The target is the toxin CcdB from Acidobacteriota.

Target sequence: MAQFSVHANPNARSKGEVPYLLDVQSDLMSLLATRVVVPLYRPEGARSQALTRLTPEVRFQGMPLIAMVPEMAGIRGRDLGAAVGELASARKEILQAIDLLLTGF

Starting binder, an 82-residue minibinder: MSLEEKIEELKEAYKLFARQLLQIYLNFKESVKYFKDALENGGEEKIAEEREDFTRDMIILGKLLIIVTKEFIKKVKEILSN

Co-folded model of the target and the binder:
């Protein structure tokens, strides 16, 4: 299980708005039973217009999605949905958003 | 190395450390949540399994906290001694 793999969202209630979860777990922490994920939202008209460096737009398999970094959270590794791809190309943008959230720079 | 370059390297070291601490916390929080759920809703076999996972995770998280703190301090010393 690699940092920046993209997984299907296992929660049927939120899957319509949040089709994917992005694994951002550091490789240093790979032995833990839990992972840290960022939800990937379908764009919202008013919300997507307010995109900031905290909520970068990413493109996954041709689909624009919003990485909702402020909603970063843990999930049990065995509850994580199927891996459906990866977003290593967005690594810099995602890490910059996390840094901005935590430190302001 | 100039003072400005040192400050920039310190910012980068701090950003890495802050990300590592956040992930330690979020994994801790999730591990506690799963063990608590097993205590409230699980049978004895599930509770025993989740207790073992929780104990292992707490030990790993403690070791990780030590590792990342030592690496941060080491990096700061290297930057300031250049």

All structures and binding outcomes described here are computational predictions rather than measurements.

With A18M, predicted binding improves. The binder's Ala18, in helix 1, only grazes Leu102 of the target, whereas methionine reaches both Leu102 and Thr103 on that target helix. The longer nonpolar side chain probably covers surface that alanine leaves open. This variant becomes the working design.

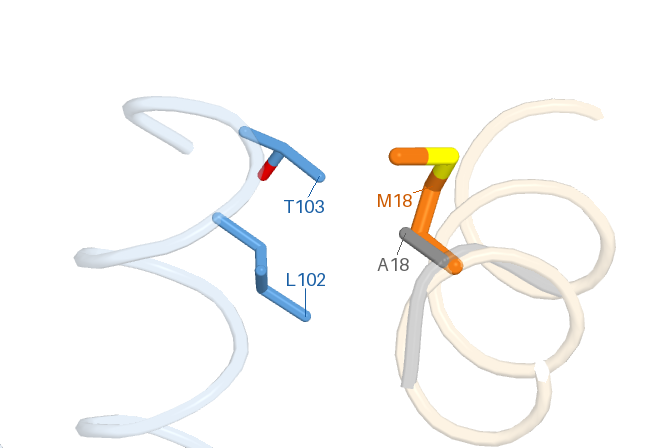
A18M beside target Leu102 and Thr103, with the old side chain in gray, the new one in orange and target residues in blue. Each close-up shows one of several predicted models, with close polar atoms joined by dashes; a bond that most other predictions lack is treated as absent in the text.

D53E is probably indistinguishable from the working design in modelled affinity. In binder helix 2, Asp53 forms salt bridges with target Arg76 and Arg78. Glutamate keeps the bridge to Arg76 and exchanges the other for contact with target Ala33, apparently an even trade. The working design keeps Asp53.

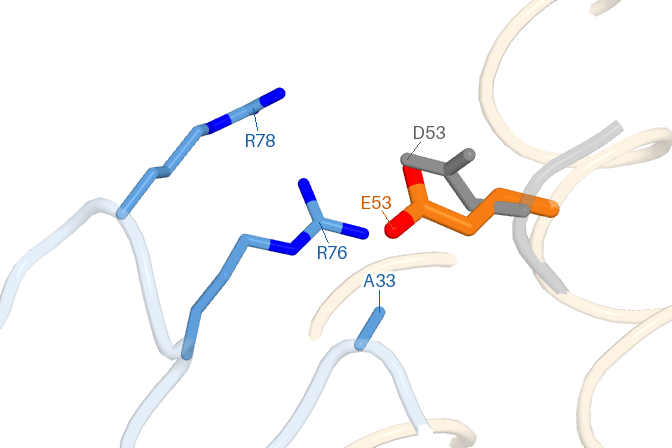
D53E with target Ala33, Arg76 and Arg78.

Computed binding after L61I is tentatively unchanged. Leucine and isoleucine at this helix 2 position both rest against Leu32 in a target loop, which suggests that the contact tolerates either branching pattern. The mutation is not carried forward.

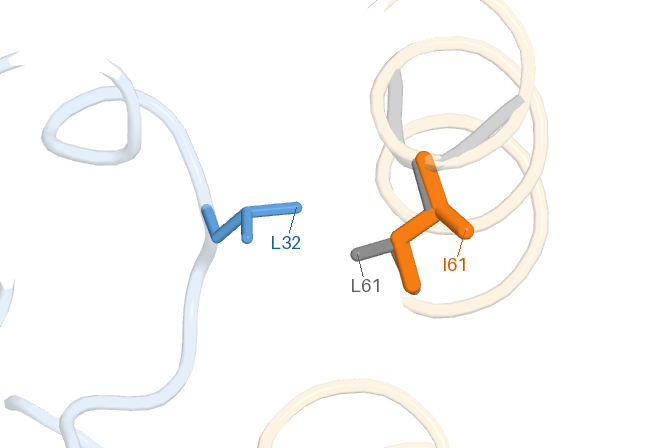
L61I next to target Leu32.

It seems from the prediction that the N27T variant binds less strongly than the working design. Asn27, in binder helix 1, hydrogen-bonds to target Gln25 and Thr34. Threonine preserves the packing against target Leu32 and Thr34 but makes neither bond, plausibly because its hydroxyl has less reach than the amide. Several surrounding contacts also shift, with both gains and losses. The binder retains Asn27.

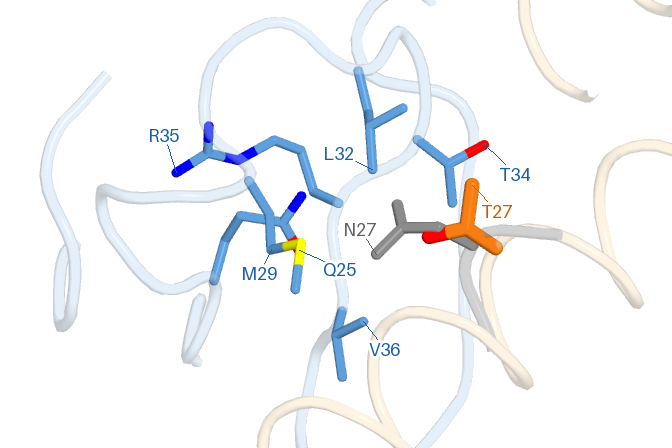
N27T among target Gln25, Met29, Leu32, Thr34, Arg35 and Val36.

The R19V variant is predicted to bind far less tightly than the working design. Arg19, in binder helix 1, lies along target Leu95, Ile98 and Asp99 and forms a salt bridge with the aspartate. Valine touches only target Ile98 and Leu102. The penalty likely comes from giving up the charge pair for a side chain too short to cover this largely hydrophobic patch. The mutation is set aside.

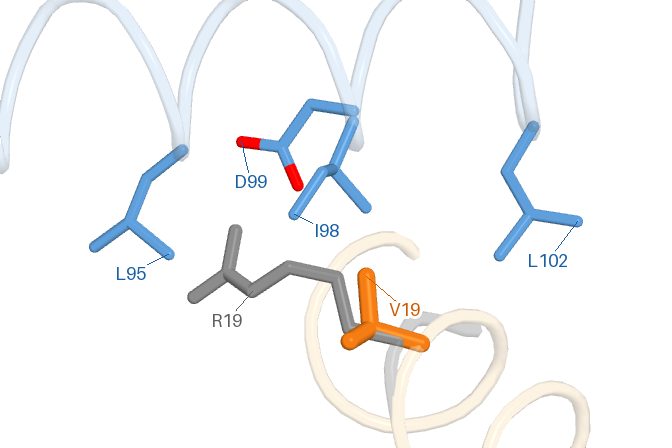
R19V with target Leu95, Ile98, Asp99 and Leu102.

For Y34I, modelled binding improves. Tyr34 of binder helix 1 contacts target Arg76 and hydrogen-bonds to target Asp79, while isoleucine keeps only the Arg76 contact. Other interactions drop out too, including the salt bridge from binder Asp53 to target Arg76, so the contacts do not explain the gain. Y34I joins A18M in the working design.

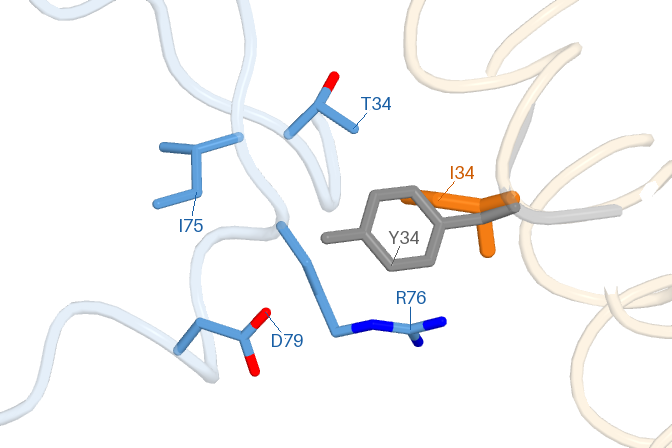
Y34I near target Thr34, Ile75, Arg76 and Asp79.

K46Q is probably level with the working design in predicted affinity. Lys46, in binder helix 2, places a positive charge near target Arg76, and glutamine has no persistent contact with the target. Removing a like charge might be expected to help, but a flexible lysine may feel little repulsion to begin with. Lys46 stays.

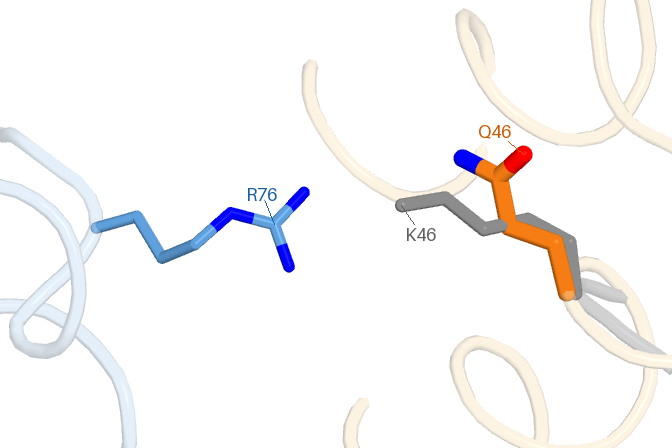
K46Q and target Arg76.

After K15R, computed binding appears unchanged. At this helix 1 position, lysine and arginine both lie against target Asp99 and Phe105 and hydrogen-bond to the Phe105 backbone, so either long, basic side chain seems to serve. An added contact between binder Tyr14 and target Phe105 brings no evident benefit, and the binder keeps Lys15.

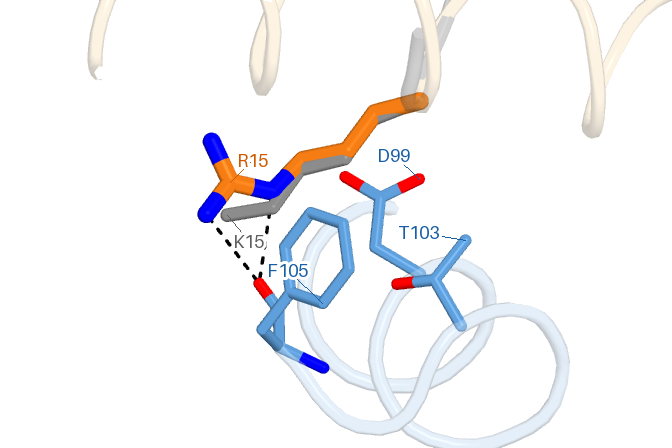
K15R beside target Asp99, Thr103 and Phe105.

The R56K variant seems, as modelled, to bind about as strongly as the working design. Arg56 of binder helix 2 only brushes target Leu31 and Ala33, and lysine makes no lasting contact. A swap that conserves charge at the rim of the interface presumably has little to disturb. It is not adopted.

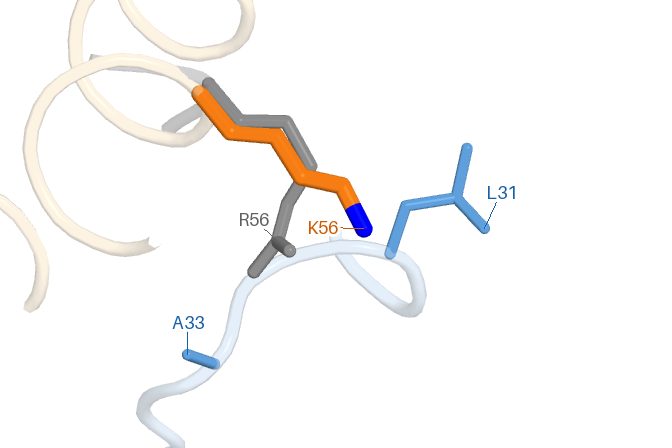
R56K near target Leu31 and Ala33.

The R19F+L22F variant is predicted to bind more tightly than the working design. In binder helix 1, Phe19 gives up the salt bridge to target Asp99 but keeps target Leu95 and Ile98 and adds Val24 and Leu102, an aliphatic cluster well suited to an aromatic ring. Binder Phe22 meets target Met72 and Leu102, as leucine did. Nearby, binder Gln23 gains a hydrogen bond to target Ser26 while losing one to the target Val24 backbone, along with some packing. The new nonpolar contacts could account for the gain, although this variant alone cannot divide the credit between the mutations. Both enter the working design.

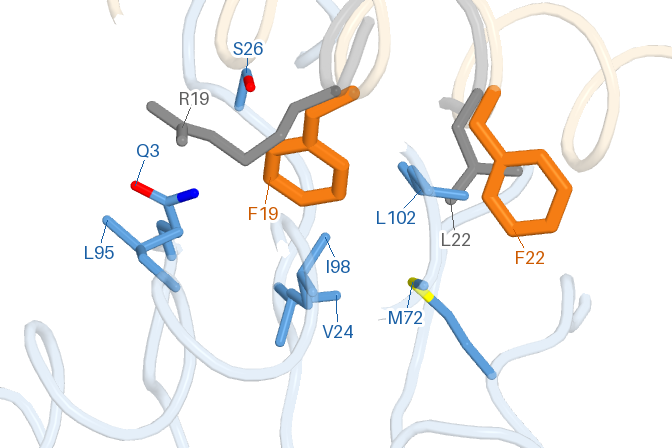
R19F+L22F with target Val24, Ser26, Met72, Leu95, Ile98 and Leu102.

With F22M, predicted binding is essentially unaffected. Methionine maintains the contact with target Leu102 but loses the one with target Met72, which implies that neither an aromatic ring nor that second contact is essential at this position. Phe22 remains in the working design.

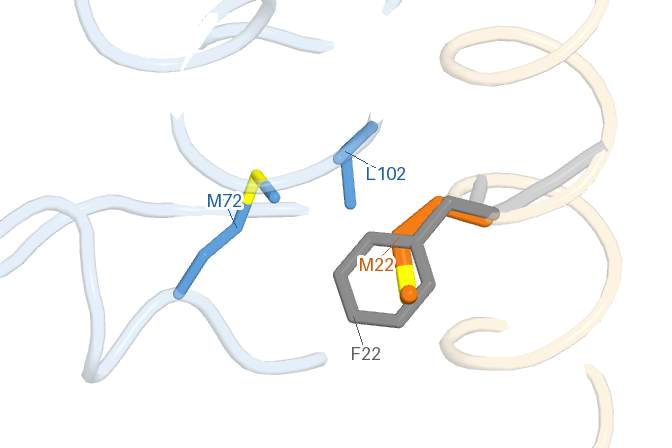
F22M beside target Met72 and Leu102.

I60M is probably no different from the working design in computed affinity. Ile60, in binder helix 2, touches target Leu32. Methionine extends to target Leu31 as well, and binder Ile67 picks up target Leu28. These additions along the loop may be too exposed to matter, and the mutation is not kept.

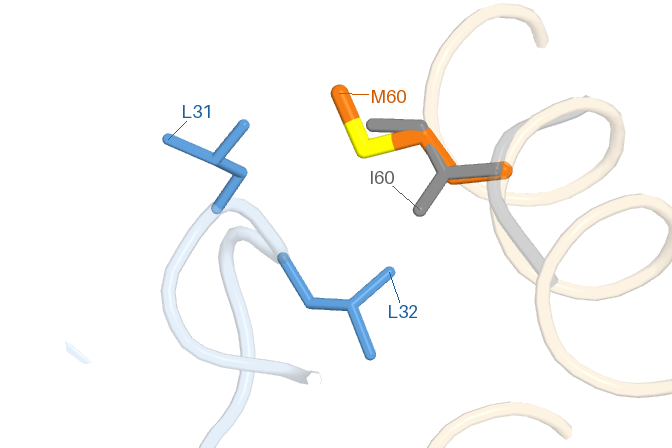
I60M against target Leu31 and Leu32.

Modelled binding after F22I is tentatively unchanged. Isoleucine meets the same target residues as phenylalanine, Met72 and Leu102, and binder Met18 regains contact with target Leu102. Together with F22M, this suggests that binder position 22 accepts nonpolar side chains of varied shape. The working design continues with Phe22.

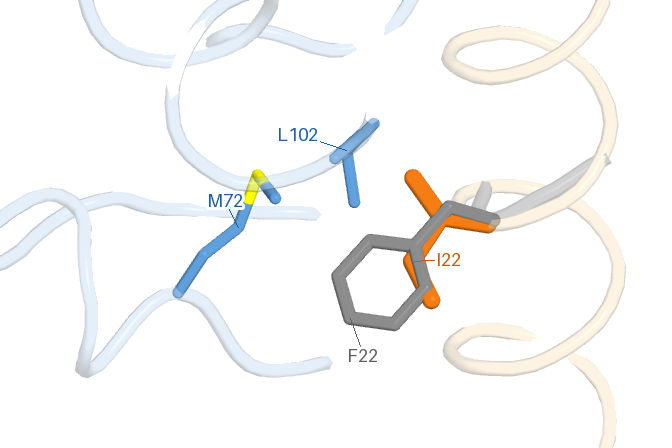
F22I with target Met72 and Leu102.

The prediction suggests that the I34E variant binds less strongly than the working design. Glutamate still lies against target Arg76 and adds a salt bridge to target Arg78, but it also sits near the negative charge of target Asp79. Meanwhile, binder Asp53 loses its own bridge to Arg78, and binder Asp57 leaves target Leu32 and the Ala33 backbone to pair with Arg76. Repulsion and this rearrangement may together outweigh the new charge pairs. Ile34 is retained.

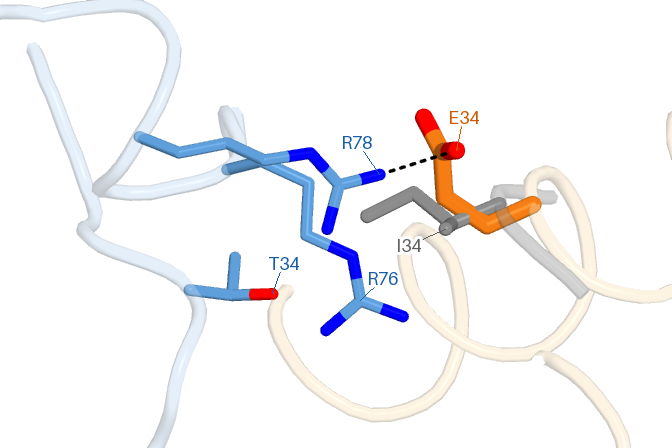
I34E near target Thr34, Arg76 and Arg78.

The E49W variant is expected to bind less tightly than the working design. Glu49, in binder helix 2, makes only marginal contact with target Arg78, and tryptophan finds no stable partner on the target. The cost appears to be indirect: binder Glu50 and Asp53 lose their salt bridges to target Arg76 and Arg78, respectively, and binder Asp57 loses contact with target Leu32. A bulky neutral ring may unsettle the acidic face that this helix presents to the arginines. Glu49 stays.

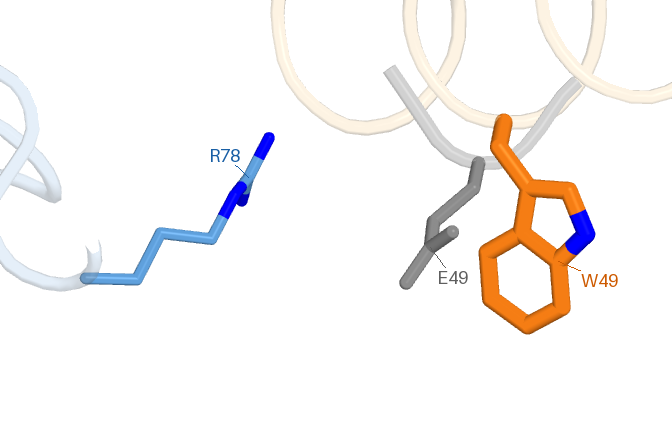
E49W and target Arg78.

When N27T is introduced into the current working design, predicted binding again suffers. This time threonine hydrogen-bonds to target Thr34 and still touches target Leu32, but it lacks asparagine's bond to target Gln25 and its packing against Thr34. In both backgrounds the Gln25 bond disappears, as does the contact between binder Asp57 and target Leu32, which points to the value of an amide that can engage both polar partners at once. Asn27 is kept.

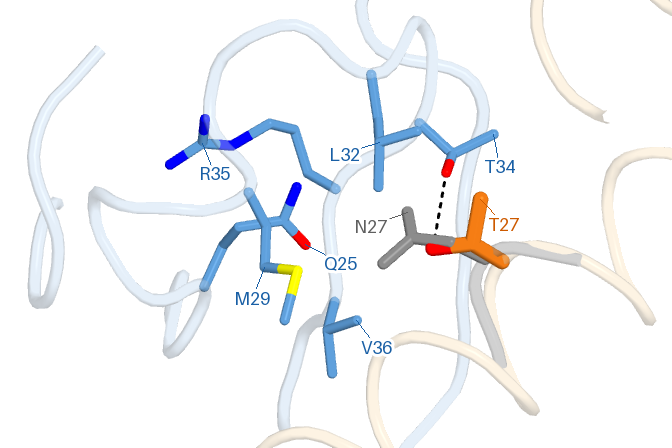
N27T with target Gln25, Met29, Leu32, Thr34, Arg35 and Val36.

F19M probably binds more loosely than the working design, according to the prediction. Binder Phe19 spans target Val24, Leu95, Ile98 and Leu102, whereas methionine holds only Ile98, and the hydrogen bonds of binder Gln23 rearrange. Considered alongside R19V, this suggests that hydrophobicity alone is insufficient and that the side chain must be broad enough to cover the patch. The binder keeps Phe19.

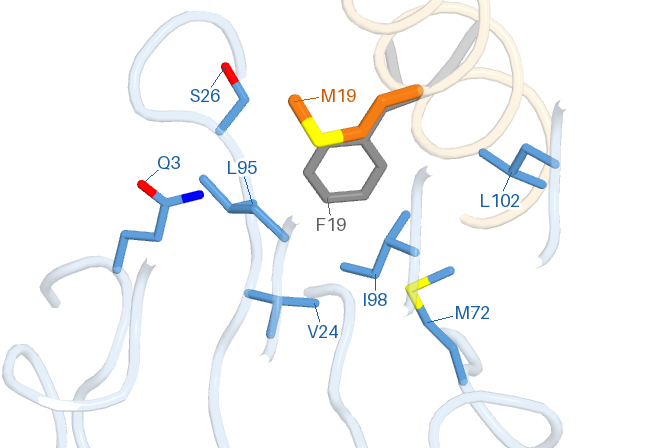
F19M among target Val24, Ser26, Met72, Leu95, Ile98 and Leu102.

Following E50D, computed binding looks unchanged. Glu50, in binder helix 2, forms a salt bridge with target Arg76, and aspartate pairs with both target Arg76 and Arg78. The extra bridge gives no clear advantage, perhaps because surface charge pairs compete with water and the net charge is the same. The mutation is not carried forward.

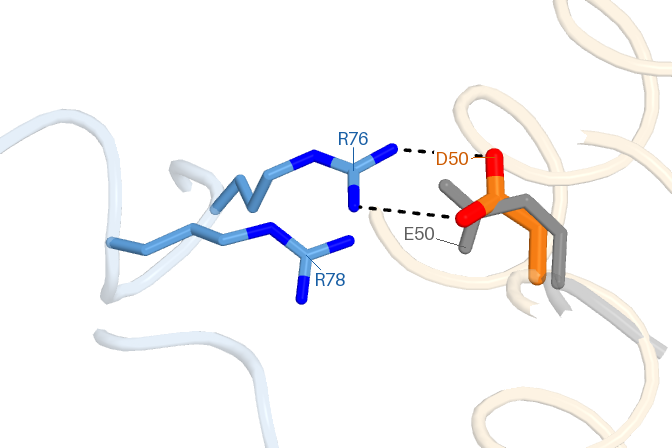
E50D beside target Arg76 and Arg78.

The Q23V variant is predicted to bind far less tightly than the working design. Gln23, in binder helix 1, hydrogen-bonds to both the backbone and the side chain of target Ser26 while resting against target Met29 and Val36. Valine keeps that packing and adds target Gln25, but its side chain cannot form hydrogen bonds. The large loss probably reflects polar groups on the target loop being left without a partner. Gln23 is retained.

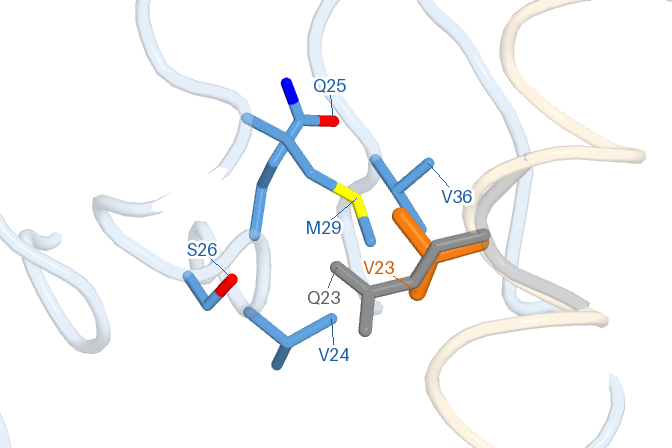
Q23V with target Val24, Gln25, Ser26, Met29 and Val36.

The best design overall carries A18M+R19F+L22F+Y34I. It is predicted to bind far better than the starting binder, and its interface is modelled with confidence.

Final binder sequence: MSLEEKIEELKEAYKLFMFQLFQIYLNFKESVKIFKDALENGGEEKIAEEREDFTRDMIILGKLLIIVTKEFIKKVKEILSN

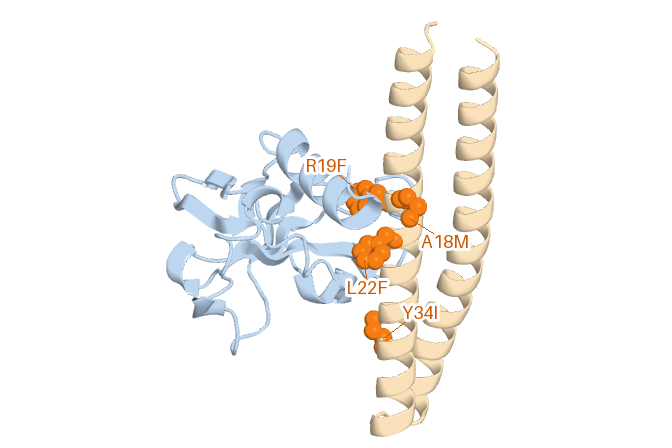
The whole final complex, with the target in pale blue, the binder in pale orange and the side chains that differ from the start as orange spheres.

Against this target, the predictions favor a binder whose first helix combines broad hydrophobic coverage with well-placed amides. Binder position 19 does best, among the residues tried, with phenylalanine across target Val24, Leu95, Ile98 and Leu102. Methionine is preferred to alanine at binder position 18, while position 22 accepts phenylalanine, methionine or isoleucine. The polar anchors are binder Gln23, bonded to target Ser26, and binder Asn27, bonded to target Gln25 and Thr34. At binder position 34, beside target Arg76, isoleucine is favored over both tyrosine and glutamate.

On the second helix, the predictions favor keeping the acidic binder residues 49, 50 and 53 opposite target Arg76 and Arg78, with either aspartate or glutamate serving at 50 and 53. Binder positions 60 and 61, against target Leu32, tolerate the conservative nonpolar swaps tried. The changes to avoid are a small or slender nonpolar side chain at binder position 19, a short β-branched residue in place of the amide at 23 or 27, an acid at 34 near target Asp79, and a bulky aromatic at 49.